The starting design is a 64-residue minibinder that lays two helices against its target, a plant O-methyltransferase dimerisation domain-containing protein from Malvoideae.

Target sequence: MSSQQSTTKEEEDCLRAIQYATSTVLPFALKAAVDLDLFEIIAKSGPGSMVSAAEIVSKLPAKNPNAPEIIDRILRFLTAHSVLDCKLVTDEDGNTTRLYGIASIGRYFAQNEDGISLVPMLHMTVDRHMIECWLAFFSCDSLYHISGHLFRSFQKY

Starting design: NKKKERMKRIKKLVKKYEKLQKKTIKAGKENEEKPSEEIAEEIARLAAQLLSVLDELEEIRKQS

The binder's first helix runs along the target from Ile116, past Met121, Met124 and Met130, to Arg128 and His129. Its second helix covers the target's Cys133, Trp134, Phe137 and Phe138, and the connecting loop touches Gln155. Every structure and binding outcome here is a computed prediction, with nothing measured. Each mutant of the binder is made from, and compared with, the best design so far, called the reference.

Does asparagine in place of Thr24 weaken the interaction with the target?

Result: Yes, the predicted interaction weakens greatly. Thr24 rests against the target's Met130 and Cys133, whereas the mutant has no reliable pose. A polar amide is probably a poor substitute for threonine's methyl-bearing branch beside these sulfur-containing side chains.

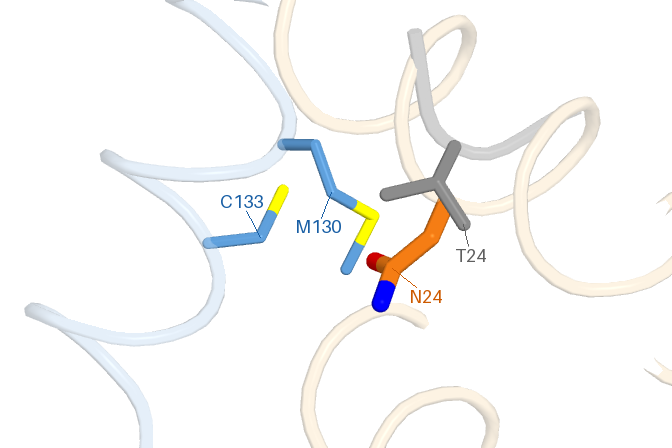
Asparagine (orange) in place of Thr24 (gray), with the target's Met130 and Cys133 in blue. In every panel, a dashed line is a polar contact in that particular model; the text goes by what most predictions agree on, which may be fewer bonds.

True or false: would glutamine in place of Asn31 boost affinity?

Result: True, predicted affinity goes up. Asn31, late in the first helix, only grazes the target's Gln155, while glutamine lies against Phe154. The extra methylene plausibly provides the reach to that ring. This mutant becomes the reference.

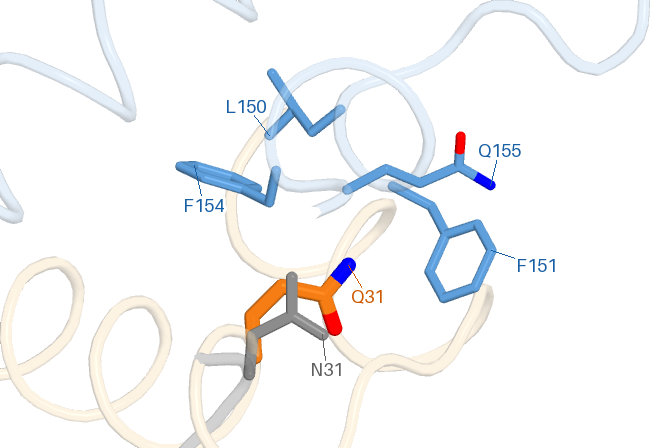
Glutamine in place of Asn31, near the target's Phe154 and Gln155.

Is aspartate in place of Glu18 affinity-enhancing, affinity-reducing or affinity-neutral?

Result: Strongly affinity-reducing, by prediction. Glu18, in the first helix, packs against the target's Met121 and Met124; with aspartate, the binder cannot be placed with confidence. The charge is unchanged, so the likely cost is a shorter side chain that offers the methionines less hydrocarbon.

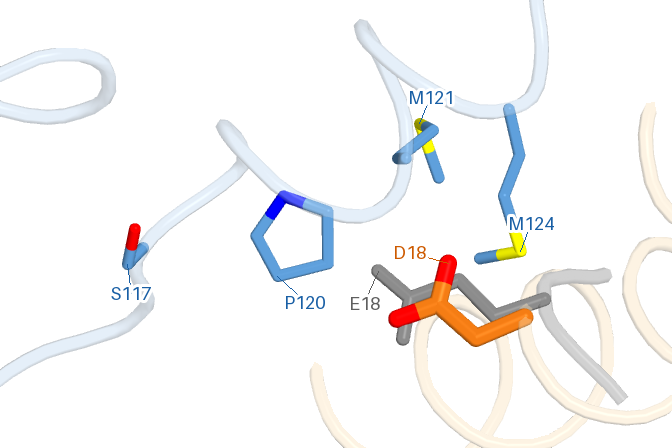
Aspartate in place of Glu18, near the target's Met121 and Met124.

What is phenylalanine in place of Ile25 likely to do to binding?

Result: Likely diminish it, and sharply. Ile25 sits in the first helix against the target's Met124, Asp127 and Met130, and the mutant yields no trustworthy pose. Both residues are hydrophobic, which suggests that shape matters here and a broad ring does not fit.

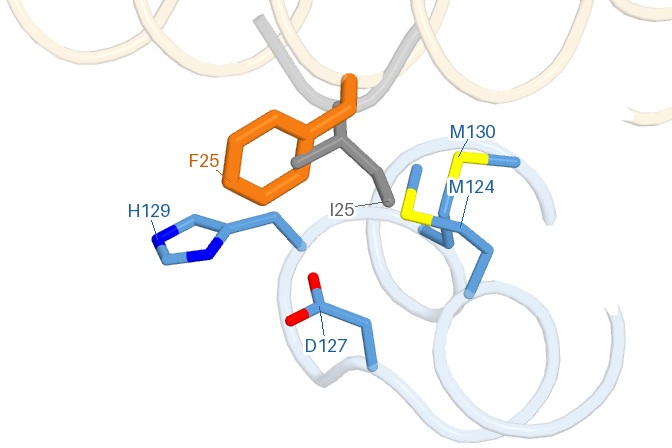
Phenylalanine in place of Ile25, with the target's Met124, Asp127 and Met130.

Do phenylalanine in place of Pro35 and methionine in place of Leu50 together weaken the interaction?

Result: Yes, the modelled interaction weakens. In the reference, the loop residue Pro35 leans on the target's Phe151, but phenylalanine finds no lasting contact. Methionine, in the second helix, keeps leucine's partners, the target's Met130 and Trp134. Losing the loop's contact and proline's rigidity may be responsible, though the pair cannot be separated.

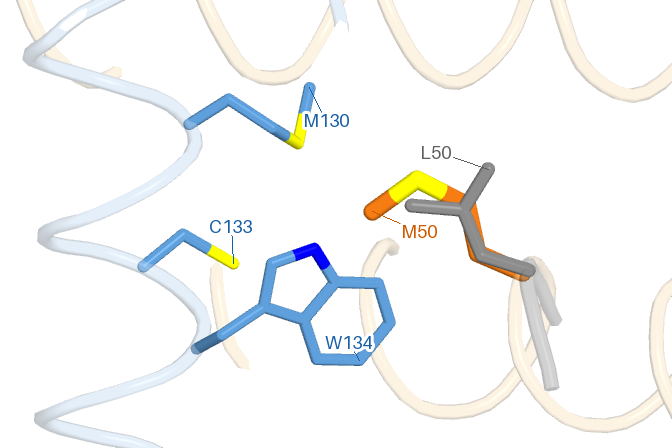
Methionine in place of Leu50, beside the target's Met130 and Trp134.

True or false: would lysine in place of Ile25 boost affinity?

Result: False; predicted affinity falls steeply. Lysine might seem a partner for the target's Asp127, yet no dependable pose emerges to replace isoleucine's contacts with that residue, Met124 and Met130. Taken with the phenylalanine mutant, this points to a site that needs a compact, nonpolar side chain.

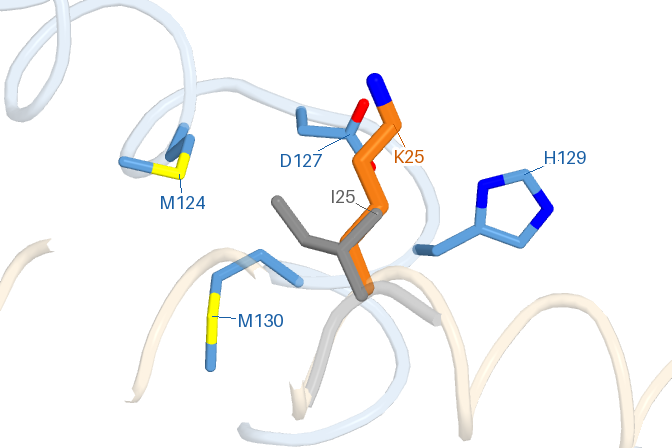
Lysine in place of Ile25, laid onto the earlier design's pose, with the target's Met124, Asp127 and Met130.

How would you categorise tryptophan in place of Glu18?

Result: Affinity-neutral in the prediction. Tryptophan keeps the contact with the target's Met124 and trades Met121 for Pro120. Since aspartate does badly and an uncharged ring is tolerated, reach and packing surface seem to count for more than charge. Glu18 stays.

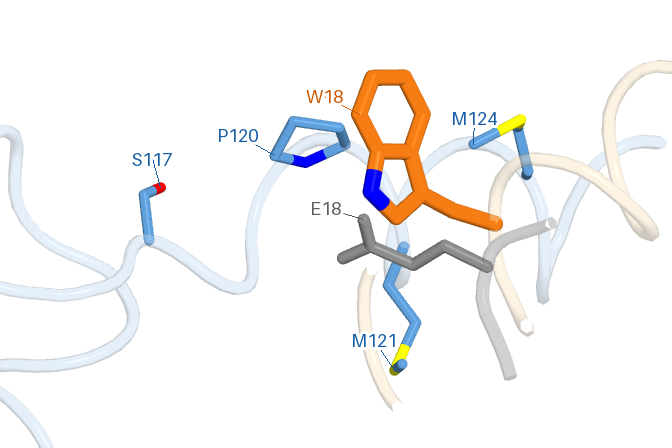
Tryptophan in place of Glu18, with the target's Pro120, Met121 and Met124.

What are lysine in place of Glu37 and phenylalanine in place of Leu50 likely to do to binding?

Result: Likely nothing. Position 37, early in the second helix, just brushes the target's Phe151 with either charge, and phenylalanine meets Met130 and Trp134 as leucine does. The mutations could be individually harmless or could offset each other. Neither is kept.

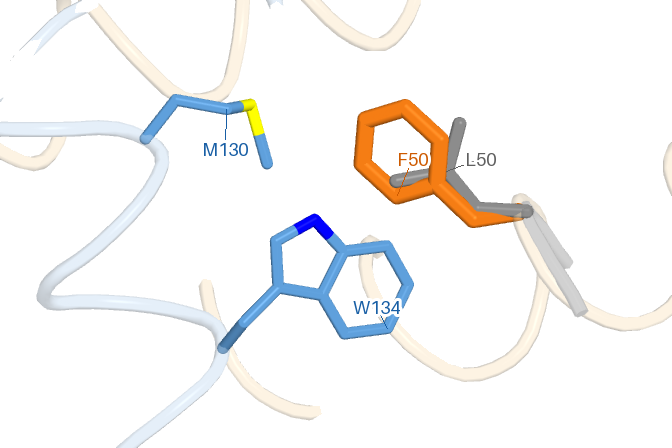
Phenylalanine in place of Leu50, beside the target's Met130 and Trp134.

Does lysine in place of Ala44 weaken the interaction?

Result: No, the predicted interaction tightens considerably. Ala44, in the second helix, packs against the target's Phe137, while lysine only skims it, so the contacts do not explain the gain. This mutant becomes the reference, carrying Gln31 and Lys44.

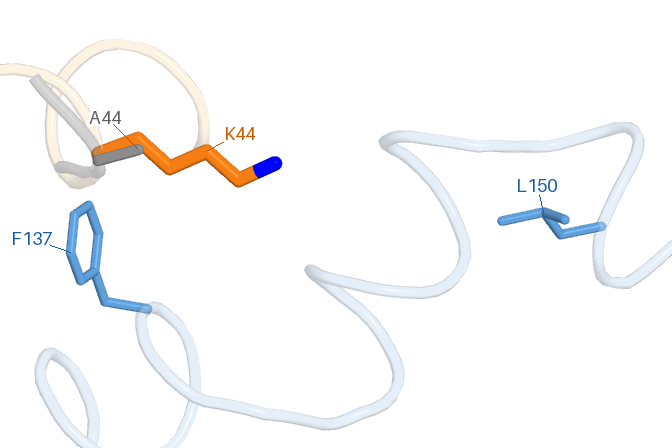
Lysine in place of Ala44, near the target's Phe137 and Leu150.

True or false: would isoleucine in place of Leu51 boost affinity?

Result: False; computed affinity stays level. From the second helix, either residue contacts the target's Trp134, Phe137 and Phe138. This aromatic cluster apparently accepts both shapes of an equally sized hydrophobic side chain. Leu51 stays.

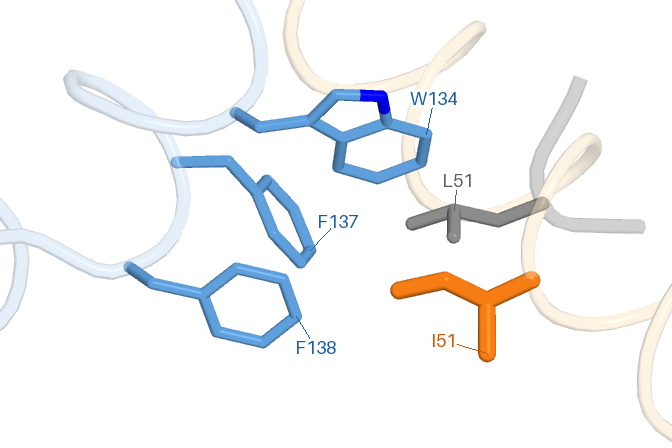
Isoleucine in place of Leu51, with the target's Trp134, Phe137 and Phe138.

Does valine in place of Ala48 count as affinity-enhancing, affinity-reducing or affinity-neutral?

Result: Affinity-neutral, as modelled. Ala48, in the second helix, hardly reaches the target's Phe137, and valine does settle against it. An added contact need not bring a gain, perhaps because other binder residues already cover this ring. The reference is unchanged.

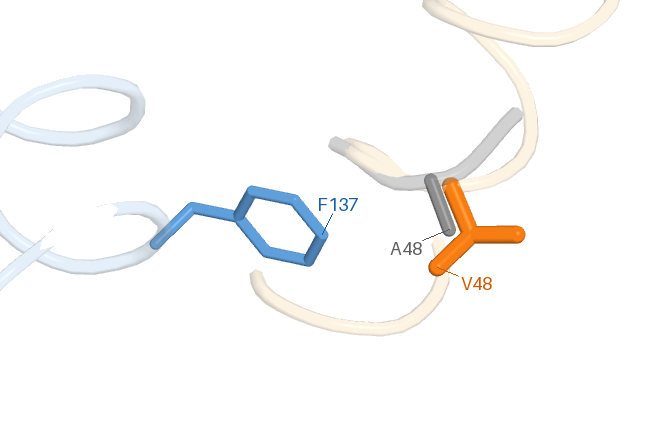
Valine in place of Ala48, next to the target's Phe137.

What is aspartate in place of Ala47 likely to do to binding?

Result: Likely diminish it. Ala47, in the second helix, touches only the target's Phe137, whereas aspartate also reaches Cys133 and Trp134. The wider contact puts a carboxylate on a nonpolar surface, where it probably sheds water without finding a compensating charge.

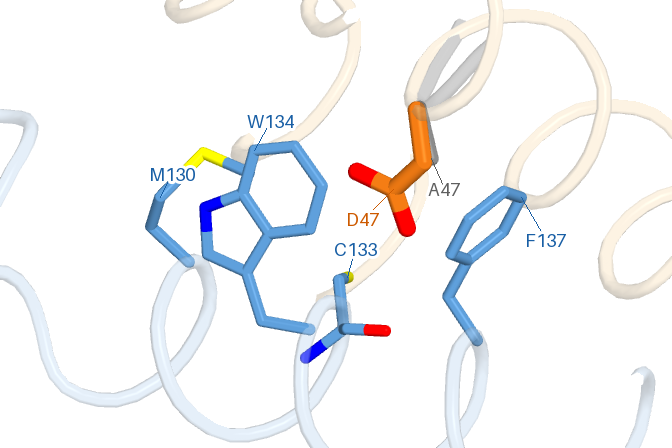
Aspartate in place of Ala47, among the target's Cys133, Trp134 and Phe137.

Does tryptophan in place of Leu50 weaken the interaction?

Result: Yes, it is predicted to weaken it. In the current reference, Leu50 contacts only the target's Trp134, and tryptophan adds Met130. The chemistry is suitably hydrophobic, but the rigid double ring may be too bulky to sit comfortably.

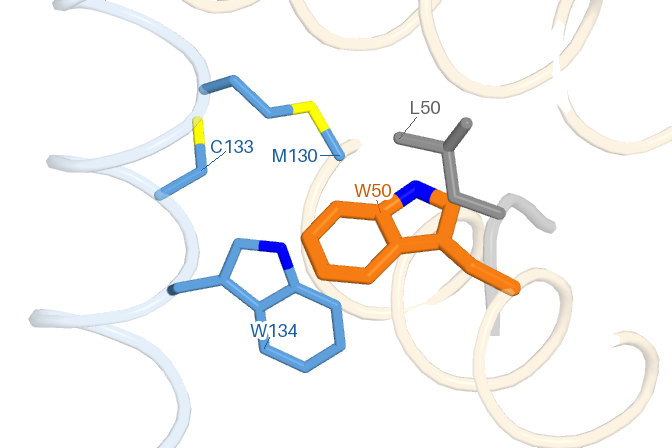
Tryptophan in place of Leu50, beside the target's Met130 and Trp134.

True or false: would isoleucine in place of Val14 boost affinity?

Result: False; expected affinity holds about steady. Both residues reach from the first helix to the target's Leu118 and Met121, and elsewhere the binder's Ala48 now meets Phe137. The site seems to have room for one more carbon without rewarding it. Val14 stays.

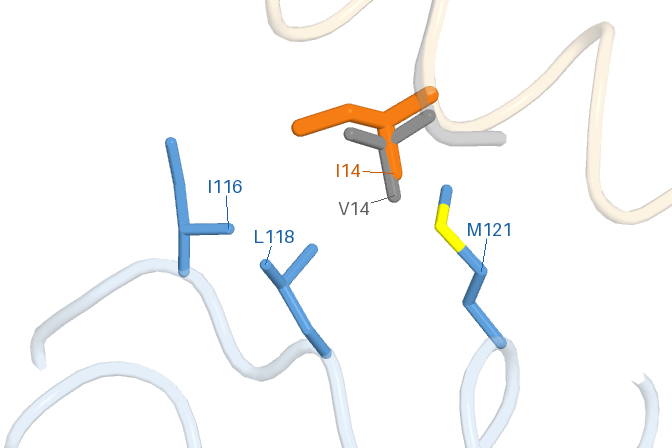
Isoleucine in place of Val14, with the target's Leu118 and Met121.

How would you categorise glutamate in place of Thr24 together with aspartate in place of Glu32?

Result: Heavily affinity-reducing, by prediction. In the reference, Thr24 lies against the target's Met130 and Cys133, while Glu32, at the end of the first helix, forms a salt bridge with Arg128 and a hydrogen bond with His129. The mutant has no credible pose. A charge at 24 may be unwelcome, as asparagine's amide seems to be, and aspartate may be too short for the bridge, but neither effect is isolated.

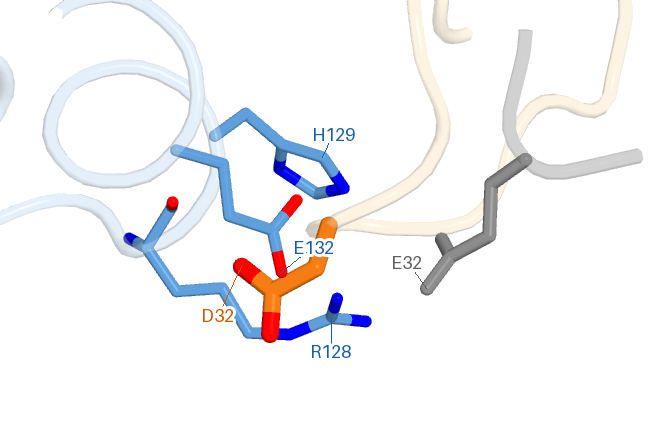
Aspartate in place of Glu32, laid onto the earlier design's pose, near the target's Arg128 and His129.

What is histidine in place of Lys11 likely to do to binding?

Result: Likely very little. Early in the first helix, lysine and histidine each rest on the target's Ile116. A hydrocarbon stem or a ring apparently serves equally well at this edge of the interface. Lys11 stays.

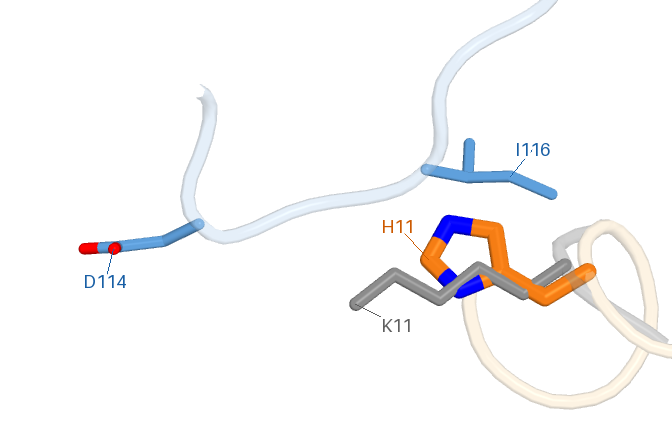
Histidine in place of Lys11, near the target's Asp114 and Ile116.

Does phenylalanine in place of Leu50, this time alone, weaken the interaction?

Result: Yes, the computed interaction weakens. Phenylalanine adds the target's Met130 to leucine's contact with Trp134, but the binder's Leu51 loses Phe138, so the ring may be unsettling its neighbour. The earlier neutral mutant with Phe50 also had Lys37 and lacked Lys44, so the cost seems to depend on context.

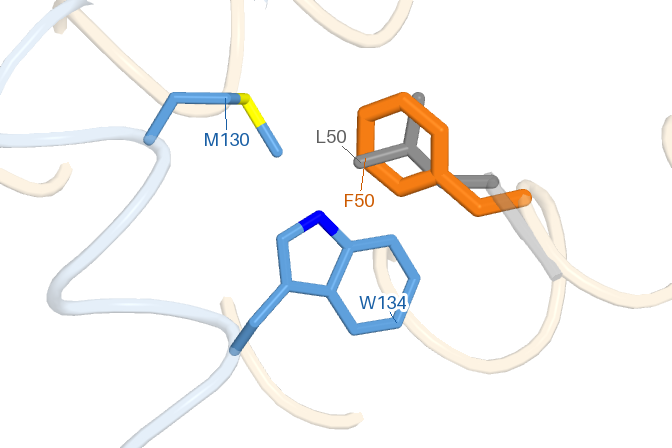
Phenylalanine in place of Leu50, with the target's Met130 and Trp134.

True or false: would leucine in place of Ala47 together with methionine in place of Leu50 boost affinity?

Result: True, predicted affinity rises. Leucine extends alanine's contact with the target's Phe137 to Cys133 and Trp134, the same residues aspartate reaches, but with nonpolar chemistry to match. Methionine keeps Trp134 and adds Met130, perhaps flexing where rings cannot. Neither mutation earns the credit alone, and Met50 also appears in an earlier mutant that fares worse. This mutant becomes the reference.

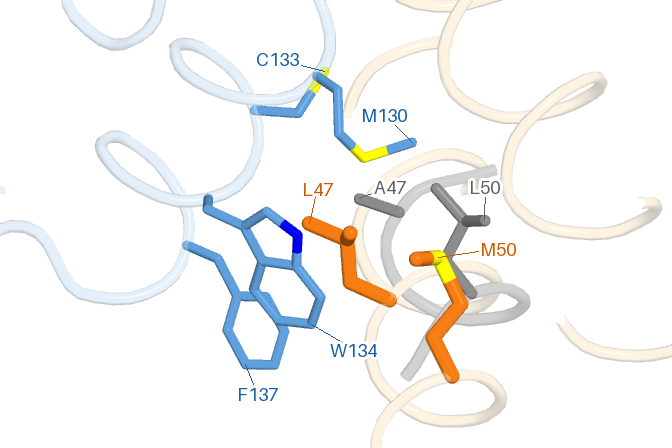
Leucine in place of Ala47 and methionine in place of Leu50, with the target's Met130, Cys133, Trp134 and Phe137.

The best design overall therefore carries Gln31, Lys44, Leu47 and Met50. It is predicted to bind far better than the starting design, with a confidently modelled interface.

Final design: NKKKERMKRIKKLVKKYEKLQKKTIKAGKEQEEKPSEEIAEEIKRLLAQMLSVLDELEEIRKQS

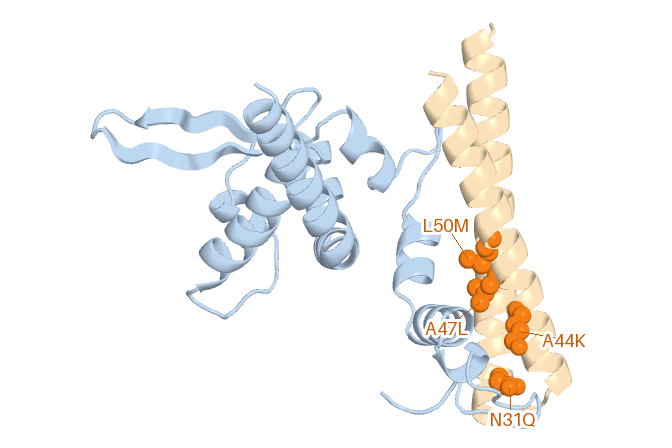
The whole final complex, with the target pale blue, the binder pale orange and the side chains that differ from the start as orange spheres.

What, then, does this target want from a binder? Along its methionine-rich stretch, the predictions favor a side chain with reach at binder position 18, threonine at 24 and isoleucine at 25. They retain two polar anchors, neither tested alone: Gln21, hydrogen-bonded to the target's Thr125 and Met121 backbone, and Glu32, paired with Arg128 and His129 despite the like charge of nearby Glu132.

Over the target's Trp134, Phe137 and Phe138, the predictions favor nonpolar side chains without rings: Leu47 together with Met50, and leucine or isoleucine at 51. They also favor Gln31 and Lys44, although Gln31's contact with Phe154 does not persist in the final model, and Lys44, which now packs against Phe137, has no clear explanation for its large gain. Binder positions 11, 14 and 48 tolerate the substitutions tried.

The predictions argue against aspartate at 18 or 47, a more polar side chain at 24, a ring or charge at 25, and bulky aromatics at 50. Throughout, they favor matching the shape and chemistry of the target's surface over simply touching more of it.